User: The target is maltose O-acetyltransferase from Actinomycetota: MRREGLCAACNAAKTVDERQSILEQLLGSVGELVRIRASFHCDYGYNIRLGNDTFVDFGAVFLDVAPITIGAHVRIGPNVQLLTPVPELDAERRRAGWSKALPITIGDNVWLGGGVIVCPGVNIGENTVVGAGAVVTKDLPPGVLGLGSPARVIRKLS

The starting design is a 75-residue minibinder: RTALYAEYKVILEQSDDAFGVFDEYLADATPTLLRLLDNADDDDDDAEEELEEILDDFEEMYELYQRLDAARRAQ

Here is the predicted structure of the unmutated complex.
């Protein structure tokens, strides 16, 4: 079954059980008690790994040209984008079709607020909360509140 | 306590969608936090005090969410 058909079927699924079955075929790995609300979009699917009890709200875009690894108990708000493709900044290489992608890693028990954008190559440490609308351009350490565009560490969470 | 905290605490305790409620709280609190961060950088003592109050409220709301979520999921 082709990836294109699985993405469309996932978004058209009418029950939680139907969607879960399709996600297990689409994604590289899916832990127990994972929920993803429609709509959900990805490039390949098989480069995406989700840990147990992770929730992904509406409108997620996971561009998994490189691996996207998401831990357990992660909460991802609506319209979050995880973007592994890196645009080639050299105009000649871009015209020649050169591109690359860098992986994204999200630790356990991370909260990504609605509308968050995570840039290529970013690692977000466990227990970190990222405020709504933030653009995460660099790694965030574990256990912090990050806000803004670009995201900056605001407070260490207890 | 801020008024925002008081409002969302009630909603969170009564809702069966804790994820949605807390996400909305985070979205509502974020612009104020960013504005106060800018003002605190300008040596505005009132802004710094308000910033700390809102950050304390945020941590308490997040802890409340975590307790409610854990209780509902029965870990």
């Amino acid at each position: 079954m082709r990836r294109e058909g699985l993405c469309a079927a996932c978004n058209a699924a009418k029950t939680v059980d139907e969607r879960q079955s399709i996600l297990e075929q689409l994604l590289g790995s899916v832990g127990e008690l994972v929920r993803i609300r429609a709509s959900f979009h990805c490039d390949y699917g098989y480069n995406i790994r989700l840990g147990n009890d992770t929730f992904v709200d509406f409108g997620a875009v996971f561009l998994d040209v490189a691996p996207i690894t998401i831990g357990a108990h992660v909460r991802i708000g609506p319209n979050v984008q995880l973007l592994t493709p890196v645009p080639e900044l050299d105009a000649e290489r871009r015209r020649a079709g050169w591109s690359k992608a860098l992986p994204i890693t999200i630790g356990d028990n991370v909260w990504l607020g609605g509308g968050v954008i995570v840039c290529p190559g970013v690692n977000i440490g466990e227990n970190t909360v990222v405020g709504a609308g933030a653009v995460v351009t660099k790694d965030l350490p574990p256990g912090v509140l990050g806000l803004g565009s670009p995201a900056r560490v605001i407070r260490k969470l207890s | 306590r801020t008024a925002l905290y008081a409002e969302y605490k009630v909603i969170l305790e009564q809702s069966d969608d804790a994820f949605g409620v807390f996400d909305e709280y985070l979205a509502d609190a974020t612009p104020t936090l960013l504005r106060l961060l800018d003002n605190a950088d300008d040596d505005d003592d009132d802004a710094e005090e308000e910033l700390e109050e809102i950050l304390d409220d945020f941590e308490e709301m997040y802890e409340l969410y975590q307790r409610l979520d854990a209780a509902r999921r029965a870990q």

Where do they meet?

Expert: Binder helices 2 and 3 cover a surface of strands and loops. Its hydrophobic middle includes target W111, V129, L145, L147 and I154, flanked by the charged D53, R75 and R155. All structures and binding effects here are predicted by computation, not measured.

User: What does the first step, L37->I/I54->E, do?

Expert: The pair is predicted to bind better and becomes the running best. In helix 2, binder I37 rests against target I154 as the leucine did, while binder position 54 in helix 3 makes no lasting target contact either way. The contacts don't explain the gain, and neither mutation can be credited alone.

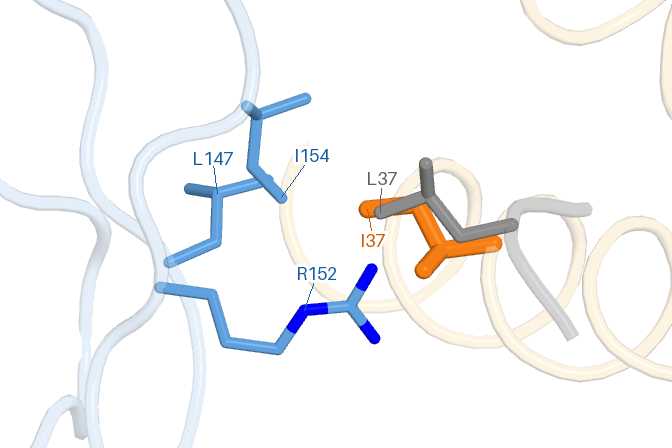
Binder L37->I near target L147, R152 and I154, with the old side chain gray, the new one orange and target residues blue. Only one of the repeated predictions is pictured each time, with dashes for its possible hydrogen bonds; the discussion ignores those that don't recur across predictions.

User: And Y62->W?

Expert: It ranks far better and is carried forward. This helix 3 residue keeps the tyrosine's contacts with target V129 and L157 and now reaches W111, so the larger ring probably covers the hydrophobic patch more fully. Binder Q66 also gains a hydrogen bond to target N109, and binder T30 meets target G131.

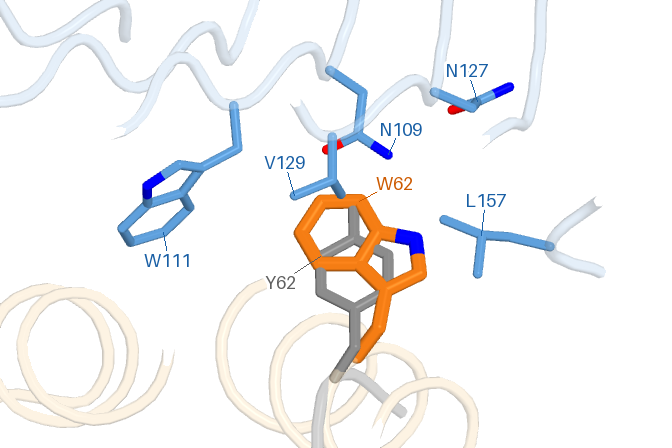
Binder Y62->W with target W111, V129 and L157.

User: What about D41->M?

Expert: Predicted binding is about the same, so the running best stands. Binder D41 in helix 2 only grazes target R152, and methionine finds no stable partner, suggesting this position is peripheral.

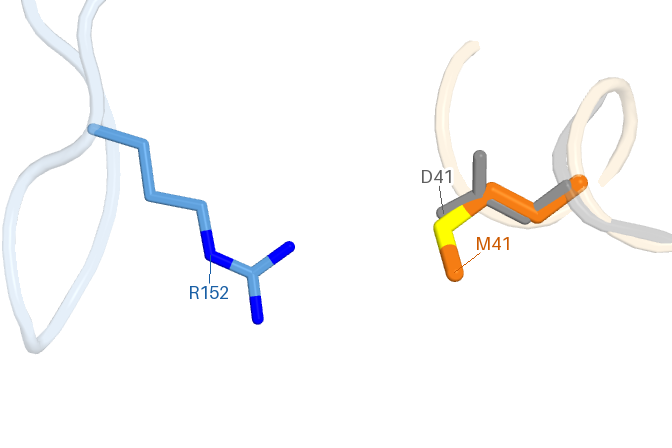
Binder D41->M beside target R152.

User: How does F58->Y fare?

Expert: It is expected to reduce affinity greatly, and F58 stays. In helix 3, the phenylalanine lies against target V129, L145 and L157. Tyrosine loses V129, and binder T30 loses its hold on target G131 and A132. The polar hydroxyl may fit poorly in this nonpolar spot and shift the binder.

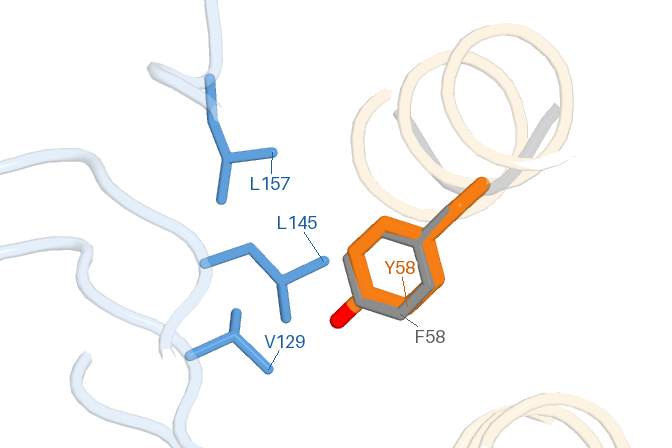
Binder F58->Y with target V129, L145 and L157.

User: What happens with F58->L/W62->H?

Expert: The design ranks far worse and is dropped. Binder L58 retains only target L145, H62 retains only target V129, and binder L26 loses target W111 and V129. Both replacements are smaller and probably leave the hydrophobic middle underfilled, though their shares can't be separated.

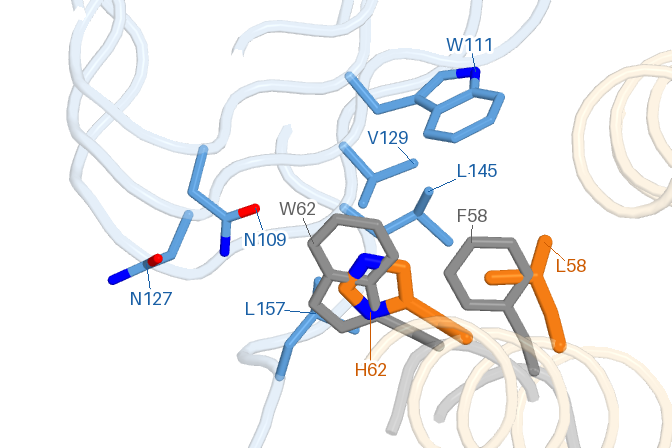
Binder F58->L/W62->H with target W111, V129, L145 and L157.

User: And L26->Y?

Expert: This is predicted to bind far worse, so L26 remains. From helix 2, the leucine touches target W111, V129 and G131. Tyrosine leaves the first two and hydrogen-bonds to the backbone of target V130, G131 and A132, while binder T30 loses its contacts there. The bulky ring seems to displace its neighbour, at a cost the new hydrogen bonds don't repay.

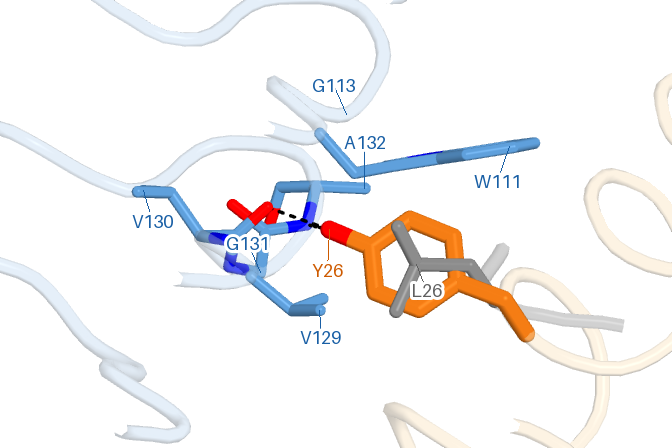
Binder L26->Y with target W111, V129, G131 and A132.

User: What does E59->Q do?

Expert: The ranking hardly moves, and the running best keeps E59. Glutamine preserves this helix 3 residue's contact with target L157 but gives up a salt bridge to R155 and hydrogen bonds to S158. Those links appear dispensable, perhaps because binder E52 and D56 also pair with target R155.

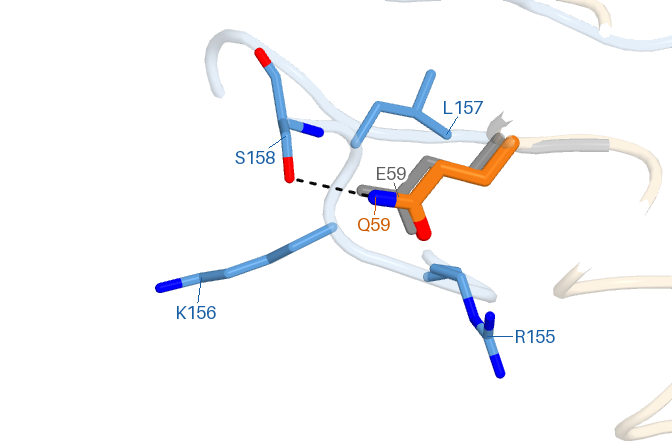
Binder E59->Q with target R155, L157 and S158.

User: What about D23->I?

Expert: It ranks far worse and is set aside. Binder D23 in helix 2 touches target W111 and sits near the like-charged target D57. Isoleucine removes that repulsion and still touches W111, so the contacts don't explain the loss. A branched, nonpolar side chain may suit this partly polar spot badly.

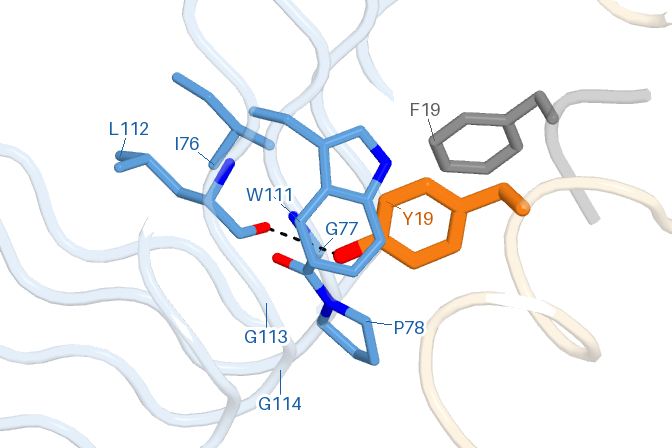
Binder D23->I with target D57, P78 and W111.

User: How about F19->Y/L55->M?

Expert: Expected affinity is essentially unchanged, and the pair isn't kept. In helix 2, binder Y19 leaves target F55 and hydrogen-bonds to the backbone of G77 and L112. In helix 3, binder M55 trades target I154 for L145. Gains and losses may cancel.

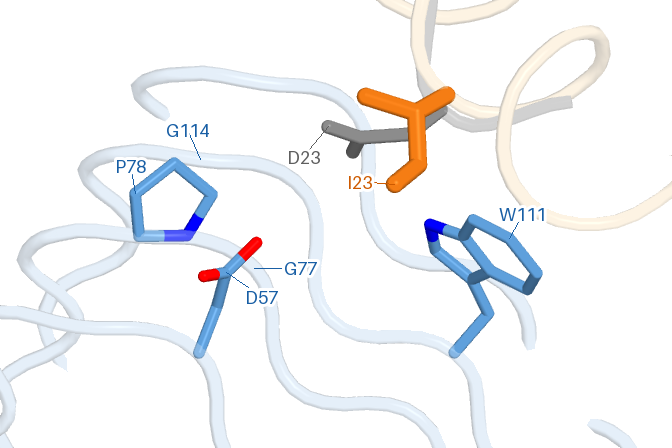
Binder F19->Y with target G77, W111 and L112.

User: Which order do those two steps come in?

Expert: F19->Y/L55->M comes before D23->I, and both are compared with the same running best.

User: And L55->Q/R72->Q?

Expert: Together they are expected to reduce affinity sharply, so both are discarded. Binder Q55 only brushes target I154 and R155, where leucine sat snugly. Further along helix 3, Q72 loses the arginine's salt bridge to target D53, and binder E52 loses its bridge to target R155. Either mutation could contribute.

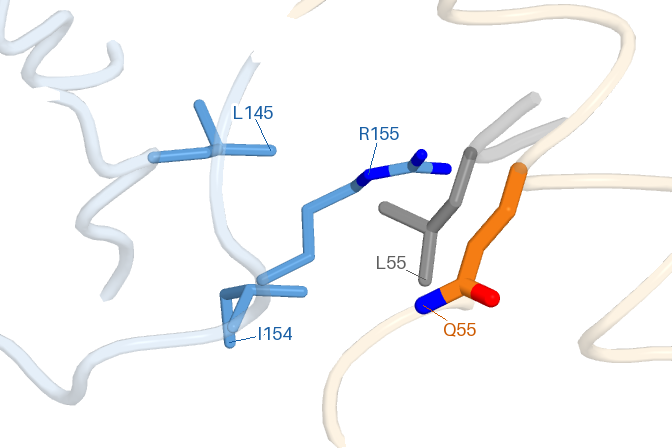
Binder L55->Q with target L145, I154 and R155.

User: What comes of E52->Y/Y65->F?

Expert: It ranks about level with the running best, which stays. In helix 3, binder Y52 gives up the salt bridge to target R155. Binder F65 still meets target W111 but lacks the hydroxyl that bonded to target R75, and binder D69 loses its bridge to R75 too. These polar links seem to matter little here.

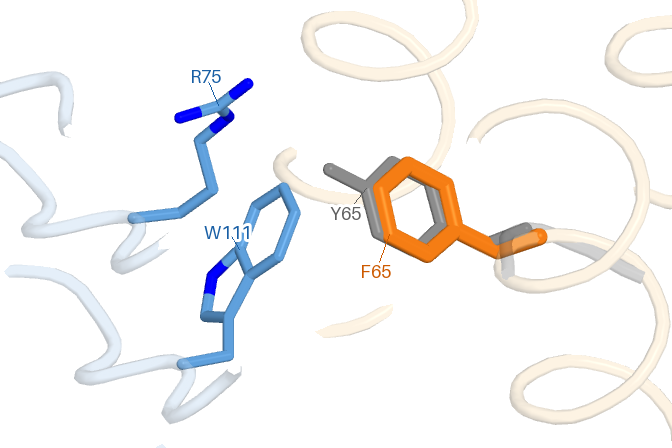
Binder Y65->F with target R75 and W111.

User: What about F19->Y/D23->S?

Expert: This pair is expected to enhance affinity and becomes the running best. Binder Y19 keeps the ring contacts with target F55, R75 and W111 and adds a hydrogen bond to D57. Binder S23 still touches target W111 without placing a negative charge near D57. The small, neutral serine may free D57 to accept the hydroxyl, a bond Y19 doesn't make alongside binder D23, but neither mutation is tested alone.

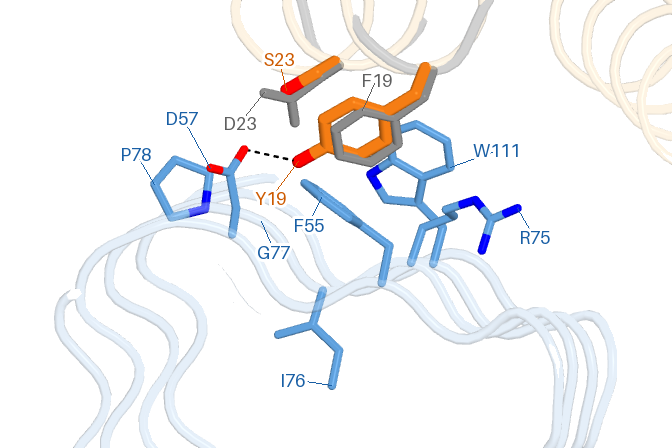
Binder F19->Y/D23->S with target F55, D57, R75 and W111.

User: And D42->G?

Expert: Predicted binding holds steady, and D42 is retained. Neither residue at this helix 2 position has a persistent target contact, which probably explains the indifference.

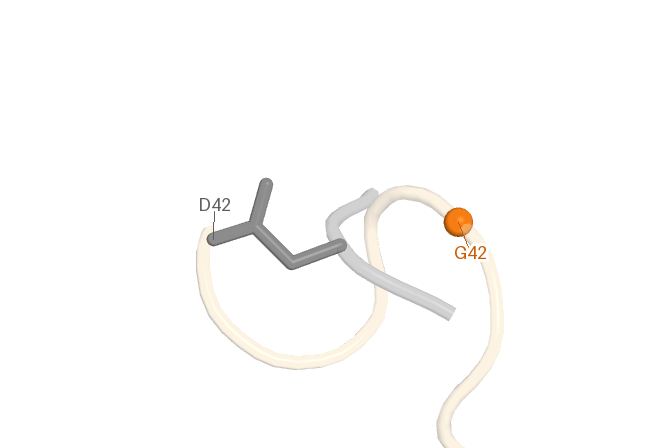
Binder D42->G, with no target residue close enough to draw.

User: How does R1->G/F58->L fare?

Expert: It is predicted to bind worse and isn't adopted. Binder position 1, in a loop, stays off the target. Binder L58 again loses target V129 and L157, and binder L26 and T30 lose contacts too. That suggests the missing ring is responsible, although this step doesn't isolate it.

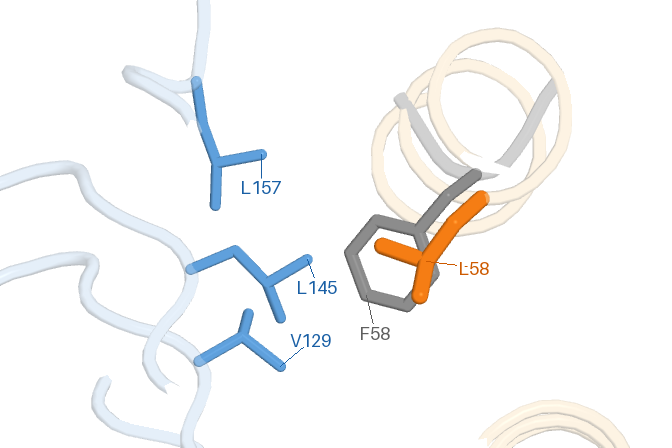
Binder F58->L with target V129, L145 and L157.

User: What does E63->R do?

Expert: It makes no real difference to the ranking, so E63 stays. The glutamate in helix 3 hydrogen-bonds to target S158, which arginine merely skims. That bond, at the end of the target chain, apparently adds little.

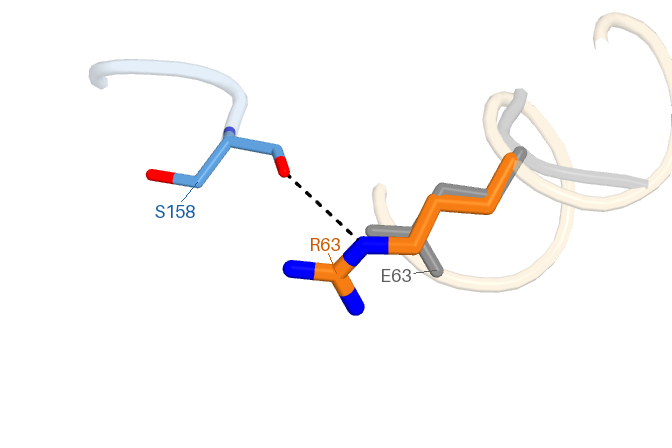
Binder E63->R beside target S158.

User: And R72->M?

Expert: The mutation ranks worse, and R72 is kept. Methionine has no lasting target contact, so the salt bridge to target D53 disappears. The bridge seems worth more than any repulsion between binder R72 and nearby target R75, consistent with the loss from L55->Q/R72->Q.

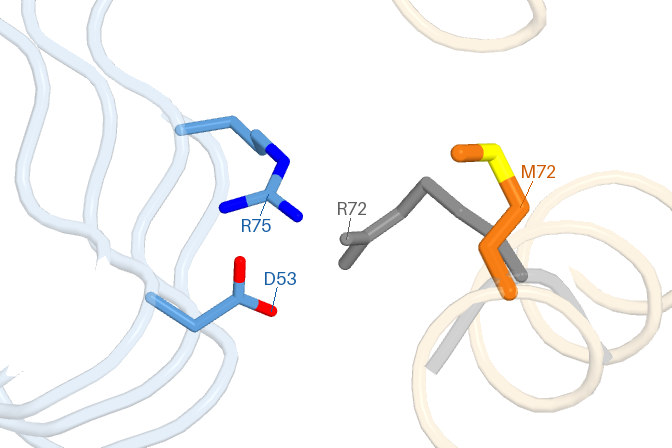
Binder R72->M with target D53 and R75.

User: What happens with F22->L/E59->Y?

Expert: The pair is predicted to bind far worse and is rejected. Binder L22 in helix 2 still meets target W111, but Y59 loses the bridge to target R155 and scarcely reaches L157. Binder Y19 also loses its bond to target D57. Since E59->Q is tolerated, charge loss alone is an unlikely cause; the tyrosine's bulk or the smaller residue at 22 may matter more.

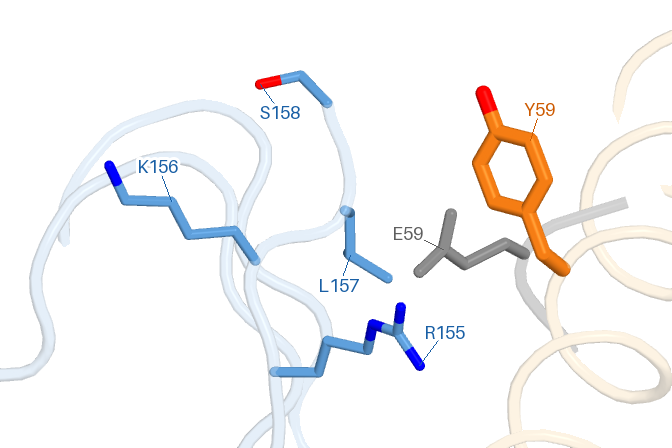
Binder E59->Y with target R155, L157 and S158.

User: What about Q66->N?

Expert: Expected affinity is much the same, leaving the running best unchanged. The shorter amide in helix 3 still hydrogen-bonds to target N109, so either length appears to serve.

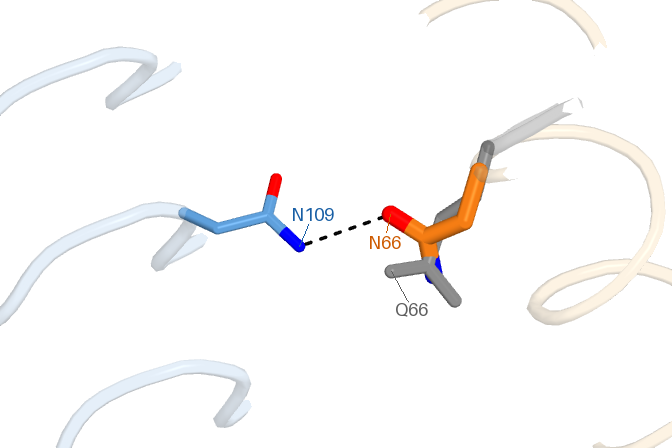
Binder Q66->N beside target N109.

User: Which design is best overall?

Expert: The one carrying F19->Y/D23->S/L37->I/I54->E/Y62->W ranks far better than the start, and its interface is predicted with confidence. Its sequence is: RTALYAEYKVILEQSDDAYGVFSEYLADATPTLLRLIDNADDDDDDAEEELEEELDDFEEMWELYQRLDAARRAQ

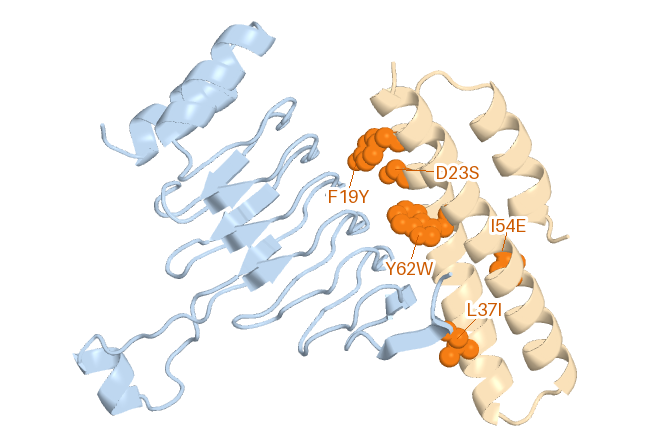
The final complex, with the target pale blue, the binder pale orange and side chains that differ from the start as orange spheres.

User: What does this target want from a binder?

Expert: The predictions favor a closely fitted hydrophobic core over target W111, V129, L145 and L157, built from tryptophan at binder position 62, phenylalanine at 58 and leucine at 26. Around it, they favor binder Y19 together with a small, neutral S23 near target D57, nonpolar residues at binder 37 and 55 near target I154, and a positive binder R72 facing target D53. Individual polar contacts from binder 52, 59, 63 and 65 look more negotiable.

They disfavor tyrosine at binder 26 or 58, isoleucine at 23 and loss of the charge at 72. On the evidence of paired mutations only, they also disfavor smaller residues at 22, 58 and 62, glutamine at 55 and tyrosine at 59.